# Redesigning a minibinder against an N-acetyltransferase domain-containing protein

Our target was an N-acetyltransferase domain-containing protein.

Target sequence: MEIRKYQSNDIKEIAKLFYETVHTINKTDYSKEQLAVWATGDIDITKWDISFQSHHSFVALENDVIVGFGDIDETGYLDRLYVHKNFQGRGIATAICDLLEKEVSVDCIQVHASITAKPFFLKRGYKVIKEQEVERQGVLLTNYLMEKCL

Starting minibinder: VRRLRLLLKGREFLDDDPRFAIAYITYVAQQVKGDPEYEEILEEALRAAEPVIRRMSRREYERLMRLLEIVERR

Every structure and binding effect here was inferred by computation rather than measured.

## 1. F20H/A23I

With F20H/A23I, the binder was predicted to hold the target far less firmly than the starting sequence, our first working design. On the binder's second helix, F20 had rested against target K47 and I50, and A23 against target S51. The candidate could not be placed reliably, so we had no new contacts to inspect.

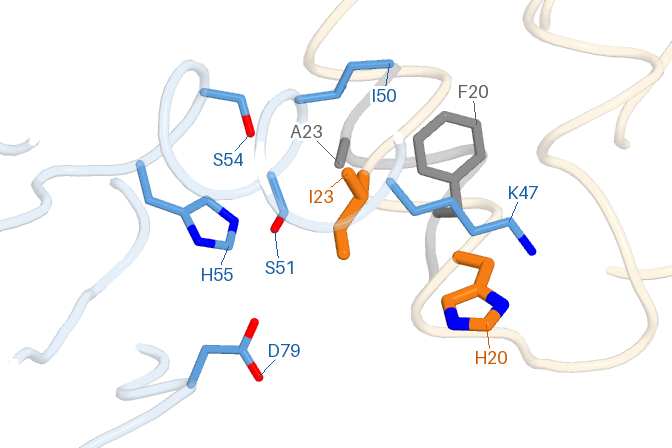
Binder mutations F20H/A23I near target K47, I50 and S51, with old side chains in gray, new ones in orange and target residues in blue. The close-ups each come from a single predicted structure, whose polar contacts are dashed; some don't hold up in repeat predictions, and the text doesn't count them.

## 2. F20S/Y27M

For F20S/Y27M, predicted binding was much weaker than the working design's. This removed two rings from helix 2, including Y27, which had lain against target I50 and Q53. No dependable pose emerged, perhaps because the patch around I50 needed that broad nonpolar cover.

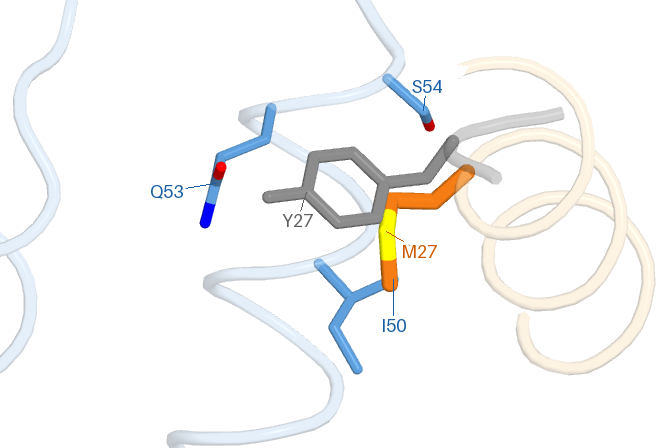
Binder mutation Y27M beside target I50, Q53 and S54.

## 3. F20Q/R66Y

Compared with the working design, the binder carrying F20Q/R66Y showed a large loss of predicted affinity. R66, on helix 4, had leaned on target T75. Its replacement's position was uncertain, but notice that these first candidates all shared the loss of binder F20.

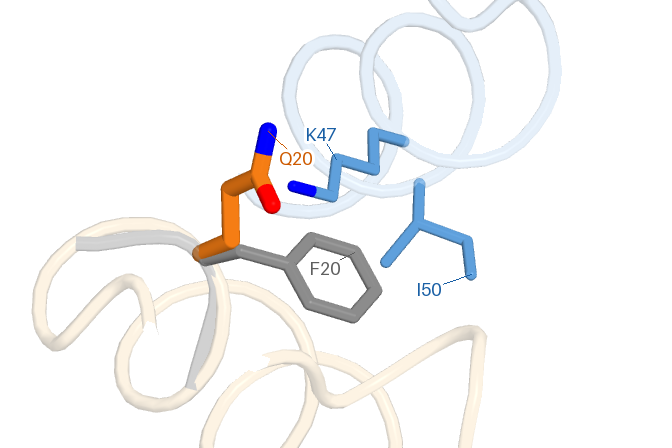
Binder mutation F20Q, laid onto the earlier design's pose, near target K47 and I50.

## 4. L4I/R59S

The L4I/R59S change did not appreciably alter computed affinity, and we kept the working design. Neither binder position, on helices 1 and 4 respectively, engaged the target consistently before or after, which probably explained the indifference.

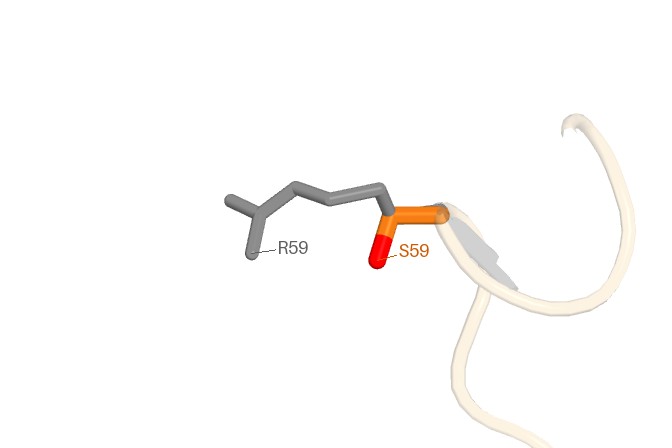
Binder mutation R59S, with no target residue near enough to draw.

## 5. K9F/F20Y

With K9F/F20Y, the modelled hold was far weaker. Binder K9 had touched target I50, and the candidate had no trustworthy placement. Tyrosine adds only a hydroxyl to phenylalanine, so position 20 might have been very selective, although K9F could equally have been responsible.

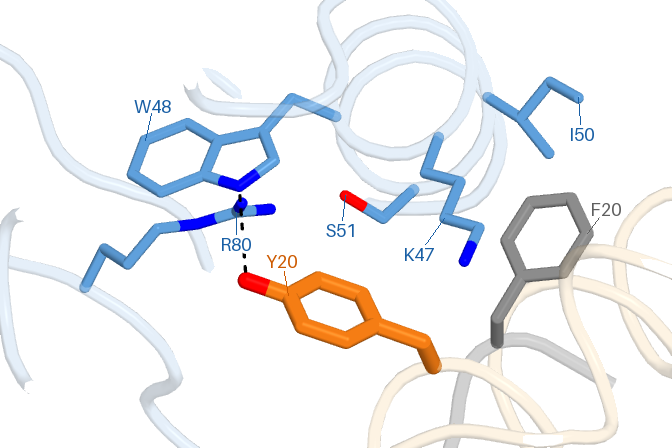
Binder mutation F20Y among target K47, W48, I50 and S51.

## 6. F13L/A23I

For F13L/A23I, predicted binding was essentially unchanged, and neither mutation was kept. In the binder's loop, L13 retained contact with target T46 and K47 and added a backbone hydrogen bond to K47. Binder I23 reached beyond target S51 to I50 and H55. The extra contacts brought no evident benefit, but the tolerance of A23I here pointed to F20H as the first candidate's problem.

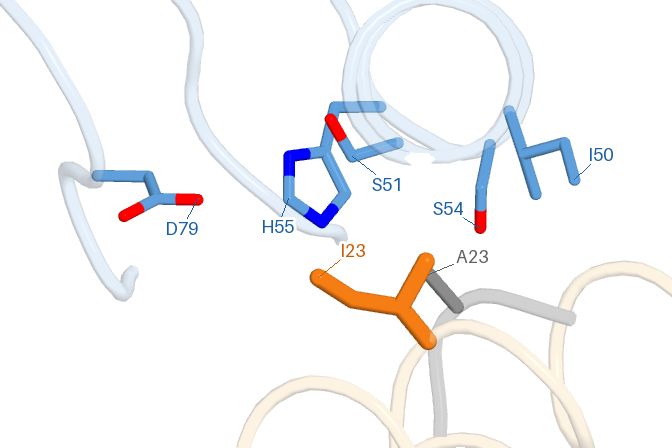
Binder mutation A23I near target I50, S51 and H55.

## 7. Y24F/R74Q

The binder carrying Y24F/R74Q showed a gain in predicted affinity and became the working design. Binder Y24 had only grazed target I50, whereas F24 settled against it. Meanwhile, R74Q gave up a salt bridge to target E74. Dropping a hydroxyl beside a nonpolar isoleucine plausibly helped, though the mutations were not tested separately.

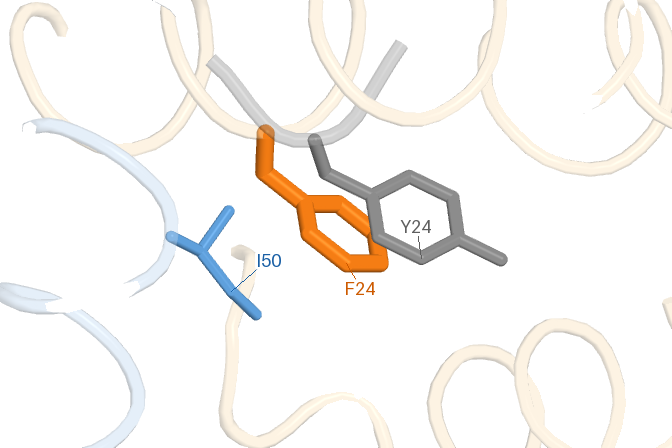
Binder mutation Y24F beside target I50.

## 8. F20L/I70V

The F20L/I70V change sharply decreased computed affinity. In the working design, F20 sat against target K47, W48 and S51, and I70 against target E74. The candidate gave no convincing pose. Both replacements were nonpolar but smaller, suggesting that size or shape mattered at one site or both.

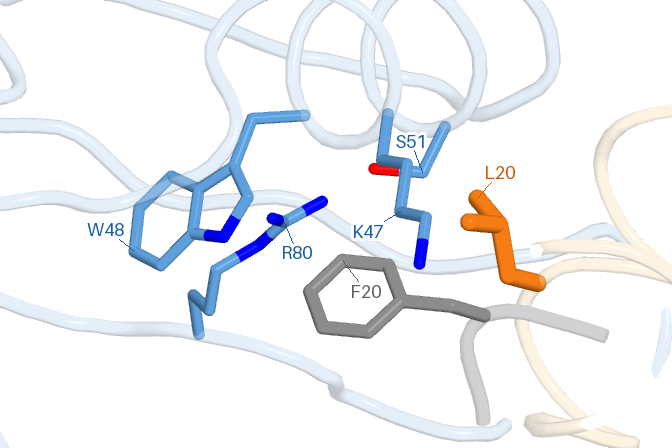
Binder mutation F20L near target K47, W48 and S51.

## 9. A23R/R63N

With A23R/R63N, the binder was expected to hold on far less firmly. Binder R63 had formed a salt bridge with target D73 and rested on T75 and Y77. Asparagine could not supply that charge, and arginine at binder position 23 may have crowded target S51. Without a reliable pose, both explanations remained guesses.

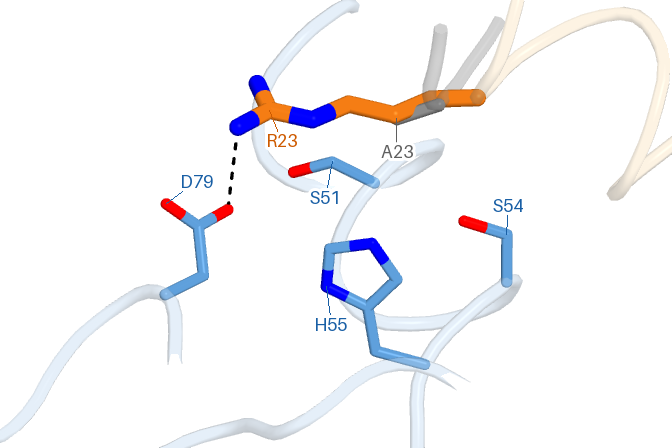
Binder mutation A23R near target S51, S54, H55 and D79.

## 10. E12R/R59W

For E12R/R59W, predicted binding improved, and both mutations entered the working design. Binder E12 had made no lasting contact, but R12 formed a salt bridge with target D44, a hydrogen bond to T46 and a backbone hydrogen bond to K47. On helix 4, R59 had touched target L145. W59 instead lay against target Y77 and H112 and hydrogen-bonded to Q110. Either the complementary charge or the broad ring could have helped.

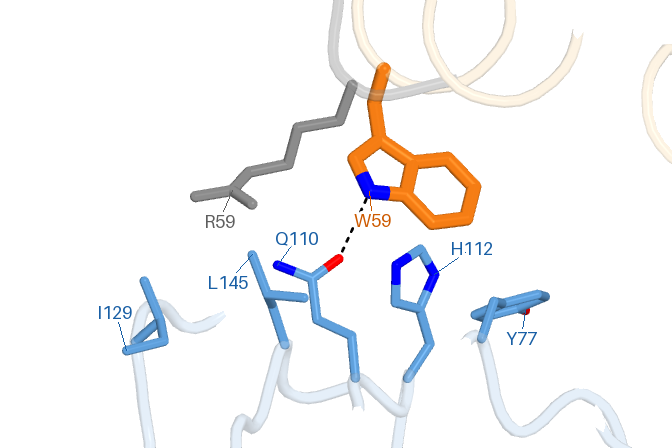
Binder mutation R59W among target Y77, Q110, H112 and L145.

## 11. L8I/W59L

Against the new working design, the binder carrying L8I/W59L showed no real change in predicted affinity and was set aside. Binder position 8 stayed out of steady contact, while L59 lost the tryptophan's contacts with target Y77, Q110 and H112. That hinted that E12R had mattered more in the previous step.

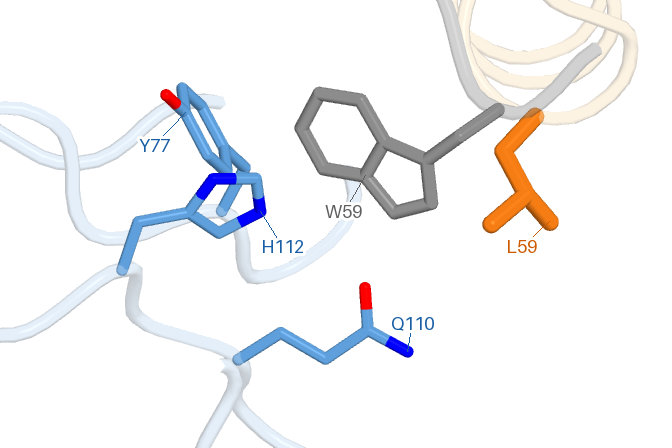
Binder mutation W59L near target Y77, Q110 and H112.

## 12. F24L/Q74R

The F24L/Q74R change decreased modelled affinity. By now binder F24 only brushed target I50, and L24 actually made fuller contact. Binder Q74 had skimmed target E74, and restoring arginine did not restore the salt bridge. These contacts did not readily explain the loss.

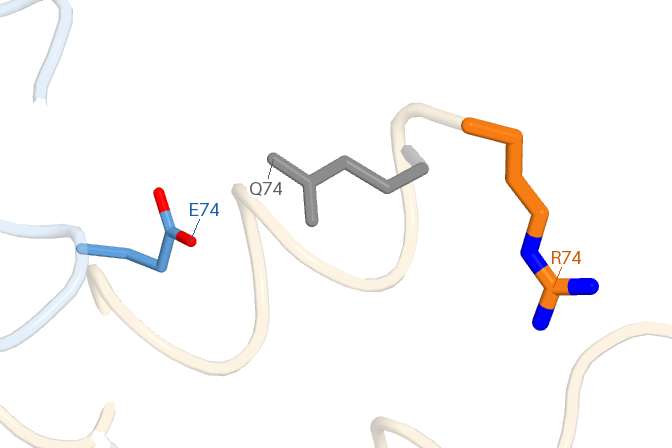
Binder mutation Q74R near target E74.

## 13. F13M/A23G

With F13M/A23G, the binder was predicted to hold the target about as firmly, so the working design stood. M13 kept contact with target K47 and I50 but let go of T46. G23 lost the alanine's contact with target S51 and merely grazed I50 and S54. Both binder positions again seemed to allow some variety.

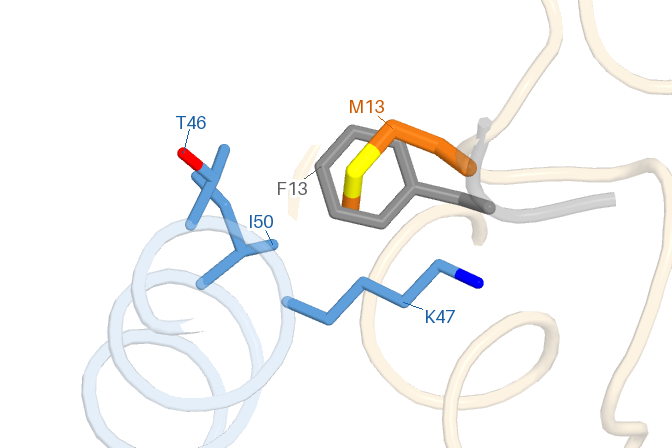
Binder mutation F13M beside target T46, K47 and I50.

## 14. F13E/F20Q

For F13E/F20Q, computed binding weakened greatly. Binder E13 no longer engaged target T46, K47 or I50, and Q20 kept K47 while losing W48 and S51. Binder R12 also lost its links to target D44 and K47. Exchanging these rings for polar groups apparently unsettled the neighbouring loop contacts too.

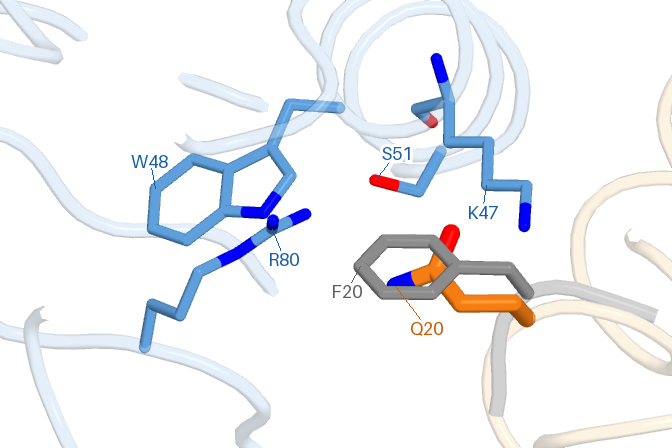
Binder mutation F20Q near target K47, W48 and S51.

## 15. F20S/R63Y

The binder carrying F20S/R63Y showed a steep loss of predicted affinity. Of the phenylalanine's partners, little S20 reached only target K47. Binder Y63 replaced the salt bridge to target D73 with a hydrogen bond, and touched T75 instead of Y77. Reduced packing and lost charge pairing may both have contributed.

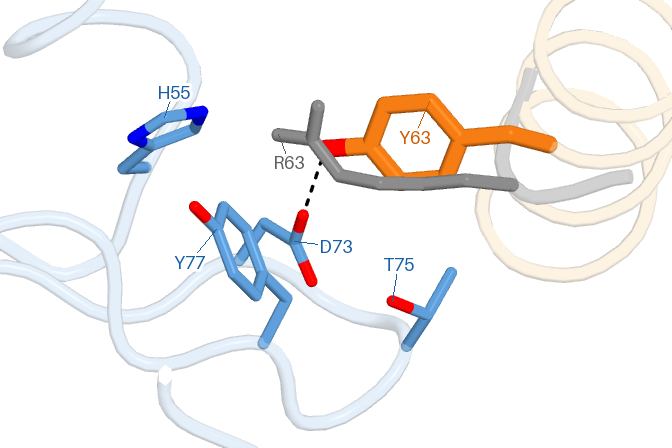
Binder mutation R63Y near target D73, T75 and Y77.

## 16. F20E/R63H

The F20E/R63H change greatly decreased expected affinity. Binder E20 gained a salt bridge with target K47, and H63 hydrogen-bonded to target D73 while touching T75 and Y77. Attractive as those contacts looked, they apparently could not make up for the ring's packing and the arginine's salt bridge.

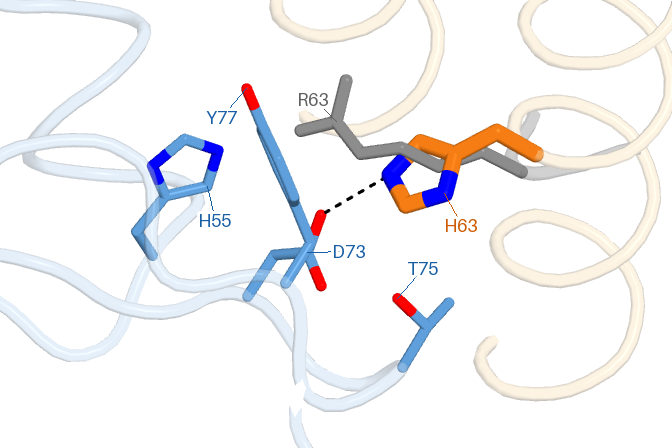
Binder mutation R63H beside target D73, T75 and Y77.

## 17. F20T/W59L

With F20T/W59L, the modelled hold was less firm. Binder T20 retained target K47 but not W48 or S51, and L59 again lost the tryptophan's contacts. Because W59L had been tolerated in candidate 11, F20T was the likelier cause.

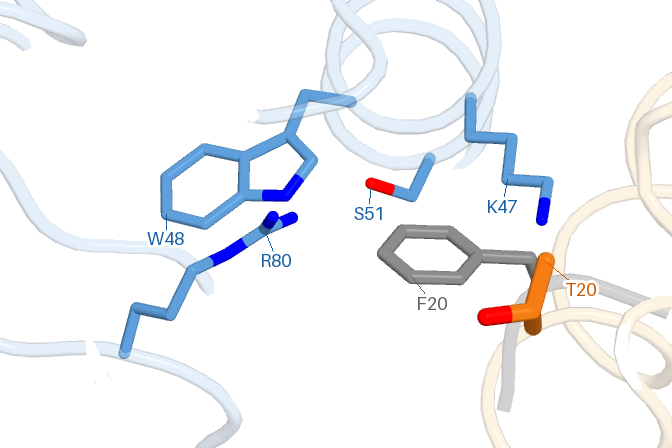
Binder mutation F20T near target K47, W48 and S51.

## 18. R12T/Q30N

For R12T/Q30N, predicted binding fell far below the working design's. Binder R12 had engaged target D44, T46 and K47, while Q30 had hydrogen-bonded to the backbone of target S54. Neither replacement maintained contact, probably because both were too short, and we could not divide the cost between them.

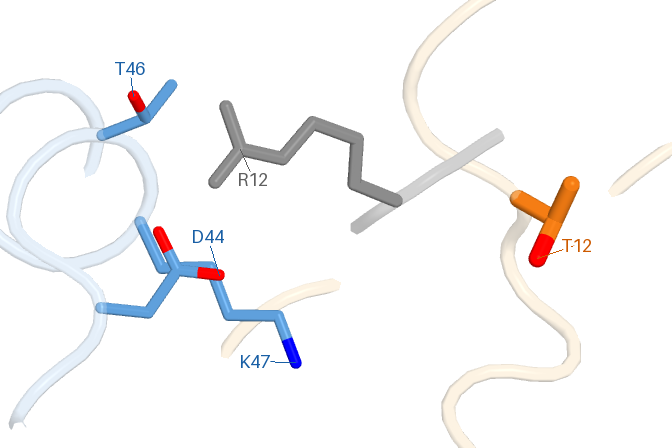
Binder mutation R12T near target D44, T46 and K47.

## 19. L8I/R11I

The binder carrying L8I/R11I showed a gain in predicted affinity and became the working design. Binder position 8 still made no persistent contact, but I11, unlike the arginine, nestled against target K47. Elsewhere, binder L7 met target I50, D16 met target K47, and D17 formed a salt bridge with target R136. In exchange, R12 lost its salt bridge to target D44, and F13 left target T46 and I50.

Replacing a positive charge near a lysine with a nonpolar group plausibly helped the loop settle, though L8I may have contributed.

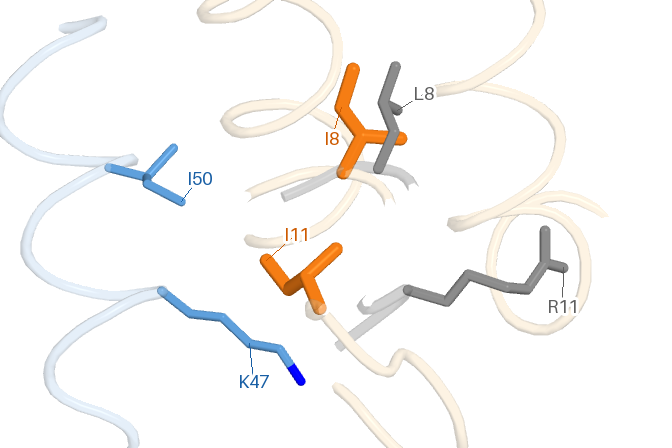
Binder mutations L8I/R11I near target K47 and I50.

## What the target asked of a binder

Candidate 19 was the best overall. It carried L8I/R11I/E12R/Y24F/R59W/R74Q, with a confidently modelled interface and far stronger predicted binding than the start.

Final sequence: VRRLRLLIKGIRFLDDDPRFAIAFITYVAQQVKGDPEYEEILEEALRAAEPVIRRMSRWEYERLMRLLEIVERQ

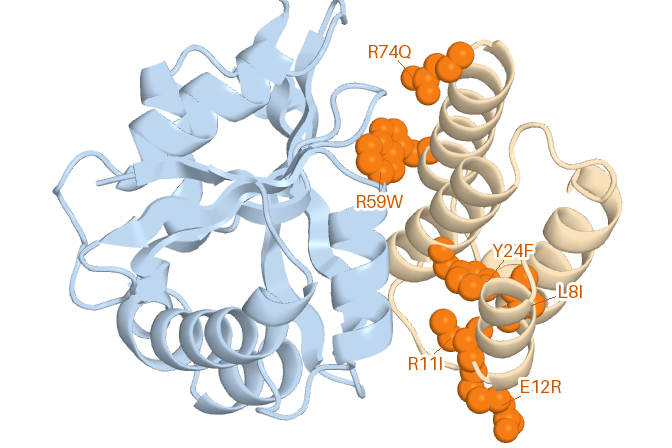
The final complex, with the target in pale blue, the binder in pale orange and side chains that differ from the start as orange spheres.

So what did the predictions favor? Mutations always came in pairs, so each lesson was an inference. The clearest was phenylalanine at binder position 20, against target K47, W48 and S51. Every candidate that replaced it fared worse, even with tyrosine or leucine. Around it, the favored binder covered target K47 and I50 with nonpolar or aromatic side chains: L7, I11, F13, F24 and Y27.

The predictions also favored long polar side chains on the binder: R12 hydrogen-bonding to target K47, Q30 reaching the backbone of target S54, and positive R63 opposite target D73. Binder position 13 accepted leucine or methionine, 23 accepted glycine or isoleucine, and W59 and the original salt bridge from R74 appeared dispensable.

The changes to avoid, by these predictions, were replacing binder F20, shortening R12 and Q30, removing the charge of R63 and, more tentatively, putting charged residues at positions 13 and 23.